Reshaping a minibinder against a DUF547 domain-containing protein

The binder covers a surface of helices, loops and a stretch of strand, where exposed aromatic side chains lie among charged and polar ones. This surface belongs to a DUF547 domain-containing protein from Bacteroidota, and the sequence shown may be one domain of it. All structures here are modelled, so every effect on binding is a prediction rather than a measurement.

Target sequence: MRPLKLVTLLFFLTQVLVAQNSSVSHEKWDAFLKNHVNAVGQVNYKEIKKNSAELEGYLKVLESAQPTKSWTKNESKAYWINAYNAFTVKLIVDNYPLKSIKDIGSPWDKKFIKLANKIYTLNDIENKILRPQYQDARIHFAIVCAAKSCPILRNKAYFPATLDKQLDESAKLFLSDTSRNKISVSKIEISEIFTWFNSDFTKNMKLIAYLNQFSPVKIASNAKITNITYNWTLNE

Starting binder, 78 residues: SLFEGPPPMGRMELMDMVEAYYIKLEQLEDEIAADPEAAREQMYEKIADIREENANDGDEEVEERLEELEEELEEALQ

Predicted starting complex, target first:
Amino acid sequence: MRPLKLVTLLFFLTQVLVAQNSSVSHEKWDAFLKNHVNAVGQVNYKEIKKNSAELEGYLKVLESAQPTKSWTKNESKAYWINAYNAFTVKLIVDNYPLKSIKDIGSPWDKKFIKLANKIYTLNDIENKILRPQYQDARIHFAIVCAAKSCPILRNKAYFPATLDKQLDESAKLFLSDTSRNKISVSKIEISEIFTWFNSDFTKNMKLIAYLNQFSPVKIASNAKITNITYNWTLNE
Amino acid sequence: SLFEGPPPMGRMELMDMVEAYYIKLEQLEDEIAADPEAAREQMYEKIADIREENANDGDEEVEERLEELEEELEEALQ
Repeated sequence: MRPLKLVTLLFFLTQVLVAQNSSVSHEKWDAFLKNHVNAVGQVNYKEIKKNSAELEGYLKVLESAQPTKSWTKNESKAYWINAYNAFTVKLIVDNYPLKSIKDIGSPWDKKFIKLANKIYTLNDIENKILRPQYQDARIHFAIVCAAKSCPILRNKAYFPATLDKQLDESAKLFLSDTSRNKISVSKIEISEIFTWFNSDFTKNMKLIAYLNQFSPVKIASNAKITNITYNWTLNE
Repeated sequence: SLFEGPPPMGRMELMDMVEAYYIKLEQLEDEIAADPEAAREQMYEKIADIREENANDGDEEVEERLEELEEELEEALQ
């Protein structure tokens, strides 16, 4: 076989292998978010409940394939972040109207997420997959609990190719949002998520040092730390 | 209430909940000093909730850490 024909055959083989190992498309989720979530993260749950076909279309994409060892780290991480958020929206829509996710019985332990032949809870995705497998504290700025005080549900999907930039953006957006965190040089009143998941933020540095990677203001190392009251009302 | 920060039981692993209350002890030093009896009652209530849930799983590390939290609370109240 001439060298040119061998190179052409190898090119086709690599294209086939890449196609078989590709993750799912998140474009339907991106379109859904643009249609149903505004720039400040308010979700039109009433409209989604009236016509859930767009949401259900994306949930079928998530059901069609799940991460394997052949997916890149960012393909898998983006899949589970988007899945957590999409199924949180589904949980709210299926129980709408309600004032808070807390009005649902055991919302994080509810077994309602059917992917392949396994049933997941939101807790499974957060605490058995996202937190231990990726050890990336920025996920806490991306996954949402449908409450006004949690990180906003962005009107963009997380995509594998831009995931790291998007997670940094979400961290910066969260810390600069004065309804969720009040940050000054000498005093910070921050979200409870930094208490709930403290060990994720402090693996390699003190909390203030971690925050200073994303904070709009450089926080003094001895700043007073308190929490802002967490508002559980629905993010609509 | 002083210790309303952690989410409802079931969102977090039990050890994360215990560690969250350690953090609250440090963060709320002034508030605890202002009303130590309320702080004692509320913290023991939260510890009891975690202990009850841990009884279902029987995790000895969670129980040991809860006992340490009780000791830390009593030291902070002296």

A loop near the binder's N-terminus lays Pro7, Pro8, Arg11 and Met12 across an aromatic patch formed by target Trp108, Trp196, Phe197 and Trp232. The binder's first helix extends the interface, with Asp16 and Lys24 forming salt bridges to target Arg131 and Glu192. Each variant is compared with the parent sequence, meaning the best design so far, and all replacements are in the binder.

P6I+G10A+I23A is strongly disfavored by the calculation. In the parent sequence, Pro6 grazes target Trp196, the Gly10 backbone hydrogen-bonds to target Asn123, and Ile23 rests on target Thr195 and Asn198. The variant cannot be placed reliably, so a distorted loop and thinner helix packing are only possible explanations.

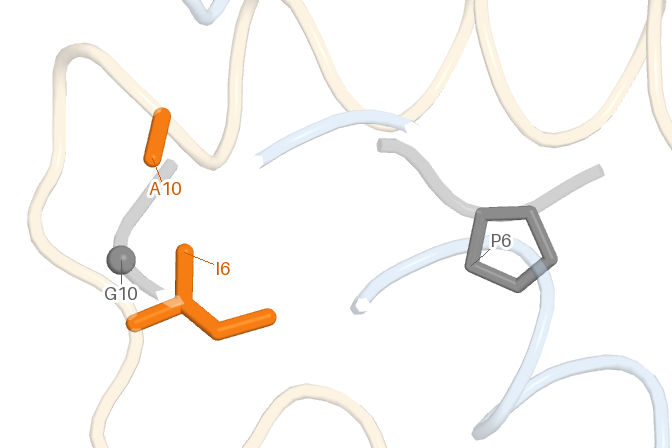
G10A and P6I, with the old binder laid onto the new pose, old side chains gray and new ones orange; target residues, blue in other close-ups, are too distant to be drawn. Throughout, dashed lines are the polar contacts of just the one model drawn; only those that persist from model to model count as bonds in the text.

P8E+G10A+R11H is expected to hurt. Pro8 originally lies against target Lys102, Trp108 and Trp232, while Arg11 pairs with target Glu126. The new pose is uncertain, but glutamate plausibly suits the aromatic rings less well than proline, and histidine is unlikely to preserve the salt bridge.

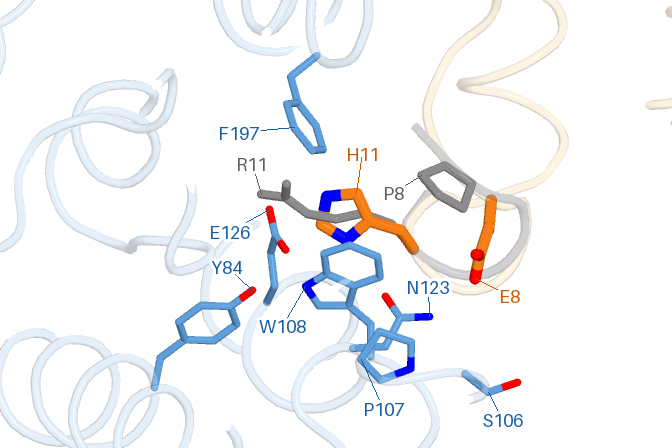
R11H and P8E, with target residues including Trp108, Glu126 and Phe197.

With G5S+P6Y+D16A, the modelled interaction gets much weaker, and no dependable pose emerges. Alanine cannot keep the salt bridge from Asp16 to target Arg131. The loop replacements may also disturb the backbone hydrogen bond between Gly5 and target Trp196.

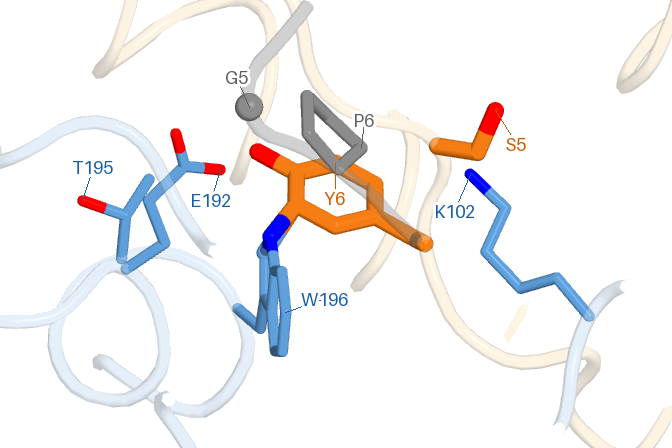
P6Y and G5S near target Lys102, Glu192, Thr195 and Trp196.

P6A+M9P+A76I is computed to be favorable and becomes the parent sequence. Ala6 brushes target Trp196 as proline did, Pro9 gains a light touch on target Trp108, and position 76 in the third helix stays off the interface. Nearby, Pro8 trades target Lys102 for Trp196, Arg11 gains target Phe197, and Pro7 loses target Trp232. Proline restricts the backbone, so relocating one may shape the loop to fit the patch, though no replacement is tested alone.

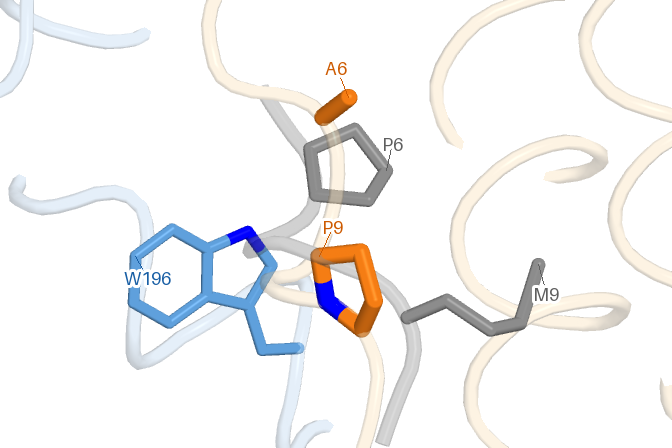
P6A and M9P with target Trp196.

G5N+P9S+G10N is expected to hurt badly. It removes the new proline along with the glycines whose backbones bond to target Trp196 and Asn123. Glycine adopts backbone angles that most residues find difficult, so the loop may lose its shape, but the pose is too uncertain to confirm this.

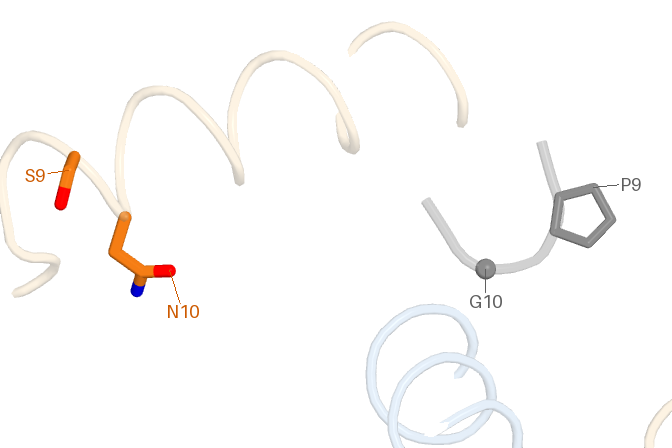
G10N and P9S, with the old binder laid onto the new pose and no target residue near enough to draw.

The calculation strongly disfavors G10I+E13Y+D16M. In the parent sequence, Glu13 and Asp16 form salt bridges with target Lys128 and Arg131. Both charges disappear, and a branched side chain arrives at position 10, beside target Asn123. Any of these changes could account for the lack of a reliable pose.

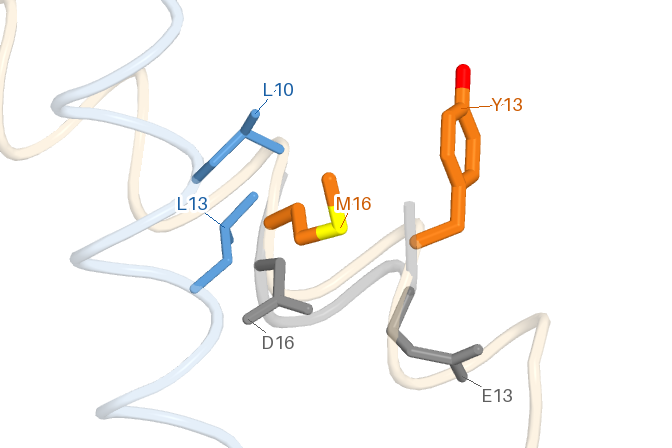
D16M and E13Y near target Leu10 and Leu13, with the old binder laid onto the new pose.

G10M+E13D+A20Q is computed to be highly unfavorable, and its placement is unresolved. Position 13 keeps its charge but has less reach toward target Lys128. Gly10 and Ala20, which sit against target Asn123 and Thr195, both acquire long side chains for which there may be little room.

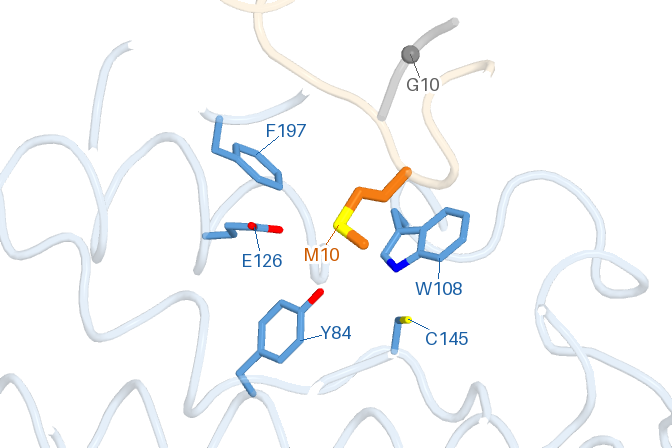
G10M with target Tyr84, Trp108, Glu126, Cys145 and Phe197, the old binder laid onto the new pose.

For P7V+E13S+I23L, the modelled interaction gets weaker. Val7 only skims target Trp196, where proline fitted closely, and Ser13 gives up target Asn127 and Lys128 for a faint contact with Arg131. Leu23 keeps the partners of isoleucine. Ala6 gains a backbone hydrogen bond to target Trp196, but Pro8 loses target Trp108 and Met12 loses target Phe197, suggesting a looser loop overall.

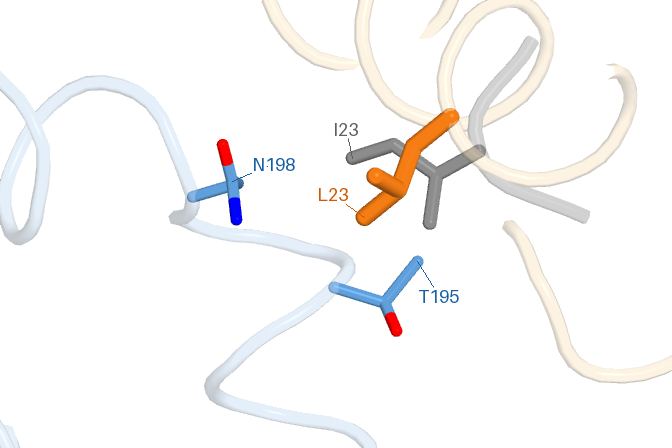
I23L beside target Thr195 and Asn198.

R11M+M12G+E13T is favored by the calculation and is carried forward. Arg11 lay against target Trp108 and Phe197 and paired with Glu126, whereas Met11 nestles among target Trp108, Cys145, Trp196 and Trp232. Gly12 makes only light contacts where methionine met target Trp196 and Phe197. Thr13 keeps target Asn127 but loses the salt bridge to Lys128. A flexible, nonpolar side chain among the tryptophans may outweigh the lost charge pairs, perhaps helped by the space freed at position 12.

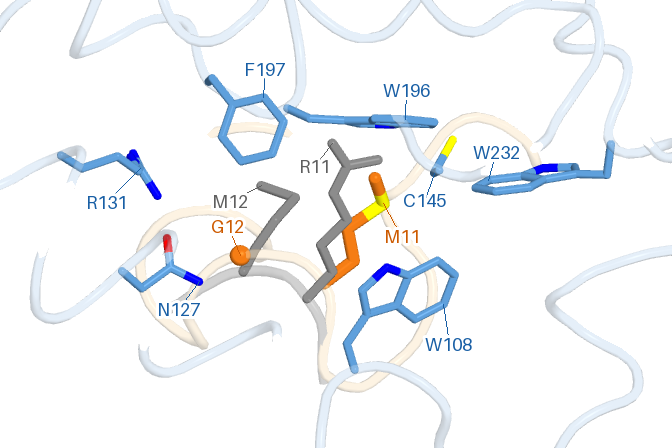
R11M and M12G among target residues including Trp108, Cys145, Trp196, Phe197 and Trp232.

Y21H+I23V+A38E is computed to be about neutral, so the parent sequence stays. Val23 covers target Thr195 and Asn198 as isoleucine does, which suggests that the smaller branched side chain is enough. Positions 21 and 38, in the first and second helices, have no lasting contact with the target before or after.

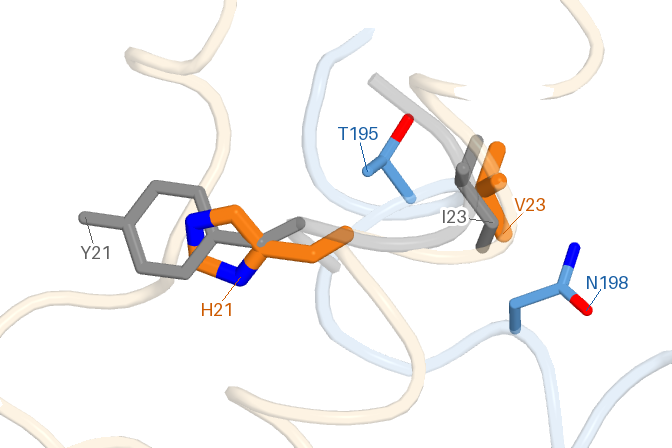
I23V and Y21H with target Thr195 and Asn198.

A6M+M11R+I32L leaves the modelled interaction essentially unchanged and is not kept. Arg11 recovers target Glu126 and Phe197 while giving up Cys145, Trp196 and Trp232. Pro8 gains target Trp196, but Gly10 and Thr13 lose their hold on target Asn123 and Asn127. Met6 remains peripheral and Leu32 is off the interface. Gains and losses appear to balance, which cautions against crediting the earlier improvement to Met11 alone.

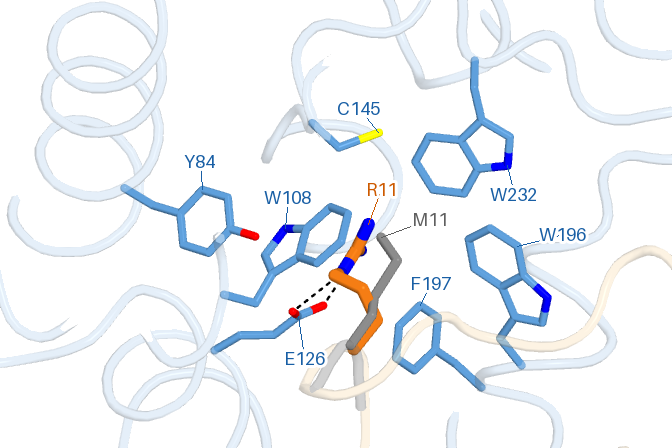
M11R with target residues including Trp108, Glu126, Trp196 and Phe197.

P8Y+D16W+A20W is expected to hurt severely, and the model finds no trustworthy pose. Large rings replace the proline against target Trp108 and Trp232, the aspartate paired with target Arg131, and the alanine on target Thr195. Crowding and the lost charge are plausible causes, since even an aromatic surface needs room to accept an aromatic partner.

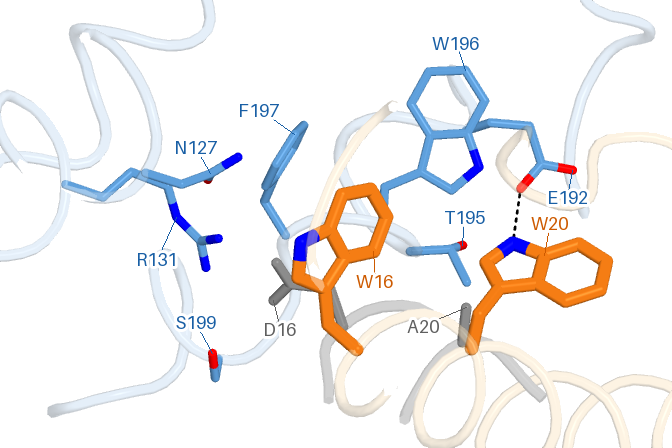
D16W and A20W with target residues including Arg131, Thr195 and Trp196.

With I23V+Q27L+E72R, the modelled interaction gets stronger, making this the new parent sequence. Gln27 in the first helix only brushed target Thr195, Ile225 and Asn227, whereas leucine settles against Ile225 in a nonpolar pairing. Val23 keeps the same partners, Lys24 gains contact with target Thr195, and Arg72 in the third helix is off the interface. Since I23V also appeared in a neutral variant, Leu27 is the likeliest contributor, although it is not isolated.

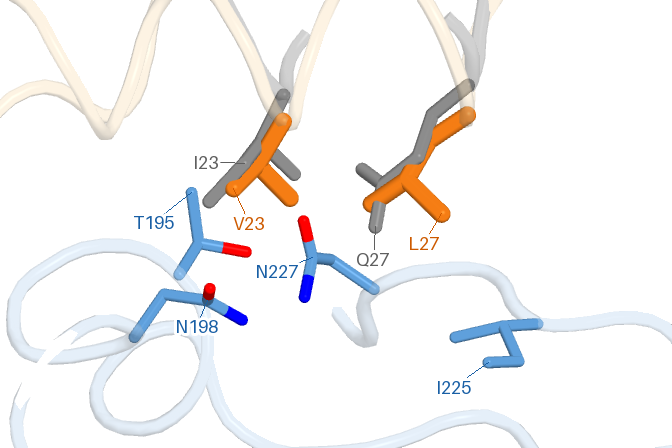
I23V and Q27L beside target Thr195, Asn198, Ile225 and Asn227.

L27Q+M43L+K46F is computed to be unfavorable. Restoring glutamine reduces the close fit on target Ile225 to glancing contacts. In the loop, Met11 loses target Cys145 while Pro8 gains target Lys102. This supports a role for Leu27, though the replacements in the second helix, which make no steady target contact, could act through the binder's fold.

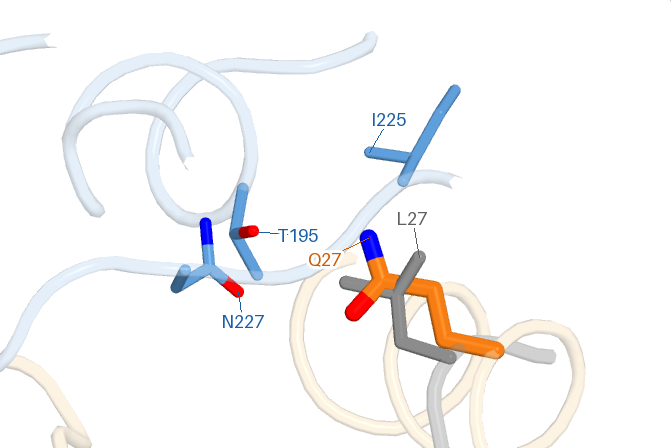
L27Q beside target Thr195, Ile225 and Asn227.

M11Q+G12D+D16E is heavily disfavored by the calculation. The binder shifts, and all the replaced positions lose steady contact with the target, including the salt bridge to Arg131, even though Glu16 retains the charge. Pro7 and Pro8 leave their former tryptophan partners, with Pro8 moving to target Trp196 and Pro9 onto target Trp108 and Trp196. Polar side chains at positions 11 and 12 may be too costly to bury in this patch.

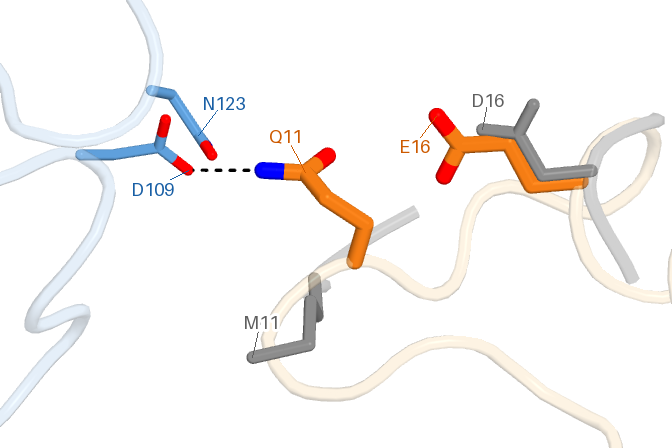
M11Q and D16E with target Asp109 and Asn123, the old binder laid onto the new pose.

A6F+M11R+V23I is expected to hurt. Phe6 reaches target Glu192 and Ile23 keeps the contacts of valine, but Lys24 slips off target Thr195. Arg11 again exchanges target Cys145, Trp196 and Trp232 for Glu126 and Phe197, and it lacks the backbone hydrogen bond to target Asn127 that Met11 makes in this parent sequence. M11R was previously part of a neutral variant, so its effect may depend on context, or the other replacements may be responsible.

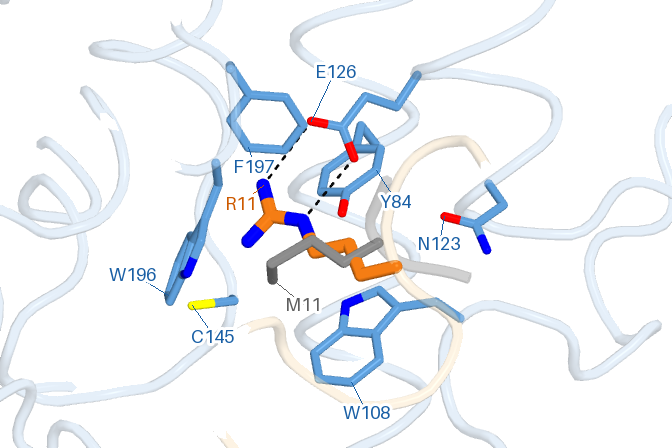
M11R with target residues including Trp108, Glu126, Cys145 and Phe197.

For G5K+G10D+L27Y, the modelled interaction gets far weaker. Lys5 loses the backbone hydrogen bond to target Trp196. Asp10 keeps the bond to target Asn123 and adds contacts with target Ser106 and Trp108, but sits close to the like charge of target Asp109. Tyr27 lies on target Ile225 and Asn227, while Met11 trades target Cys145 and Trp232 for Phe197. Charge repulsion and a disturbed loop probably outweigh the added contacts.

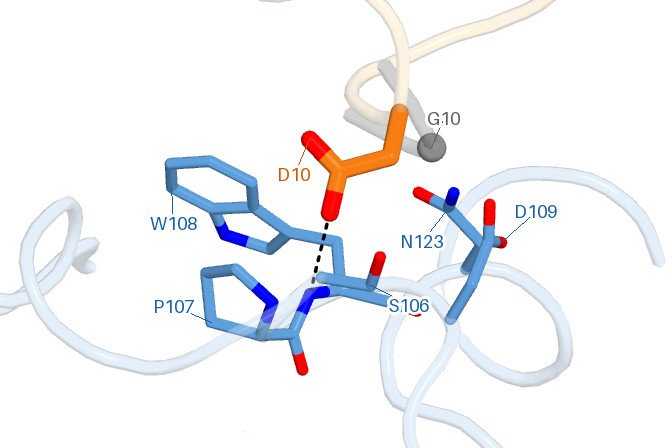
G10D beside target Ser106, Pro107, Trp108, Asp109 and Asn123.

The best design overall carries P6A+M9P+R11M+M12G+E13T+I23V+Q27L+E72R+A76I. The calculation favors it by a wide margin over the start, and its interface is modelled with confidence.

Final binder: SLFEGAPPPGMGTLMDMVEAYYVKLELLEDEIAADPEAAREQMYEKIADIREENANDGDEEVEERLEELEERLEEILQ

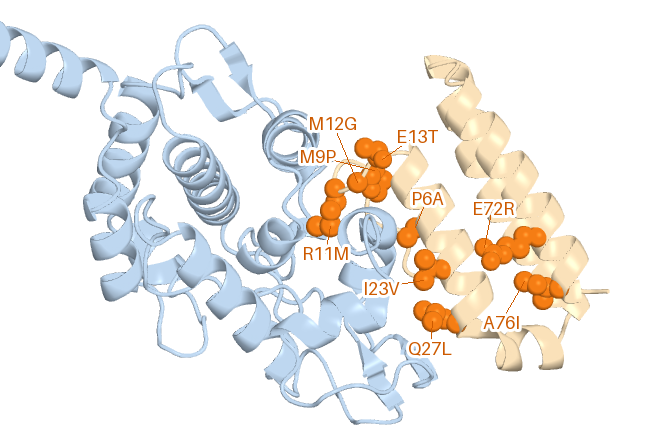
The whole final complex, with the target pale blue, the binder pale orange, and side chains that differ from the start as orange spheres.

Against this target, the predictions favor a loop that fits closely onto the aromatic patch, with Pro7 on target Trp196, Pro8 on target Trp108 and Trp232, and a long side chain at position 11. Methionine serves there alongside small residues at 12 and 13, although arginine does about as well in one setting. Gly5 and Gly10 supply backbone hydrogen bonds to target Trp196 and Asn123. Every variant replacing either glycine is disfavored, though always in company with other replacements.

Along the first helix, the predictions favor aspartate at 16 for target Arg131, a small residue at 20 against target Thr195, and valine or isoleucine at 23 over target Thr195 and Asn198. Leucine at 27 suits target Ile225, and Lys24, which is never varied, pairs with target Glu192 and hydrogen-bonds to Asn227. The same predictions argue against combinations that put bulky side chains at 8, 16 and 20, add acidic residues to the loop at 8, 10 or 12, or give up the salt bridge to target Arg131.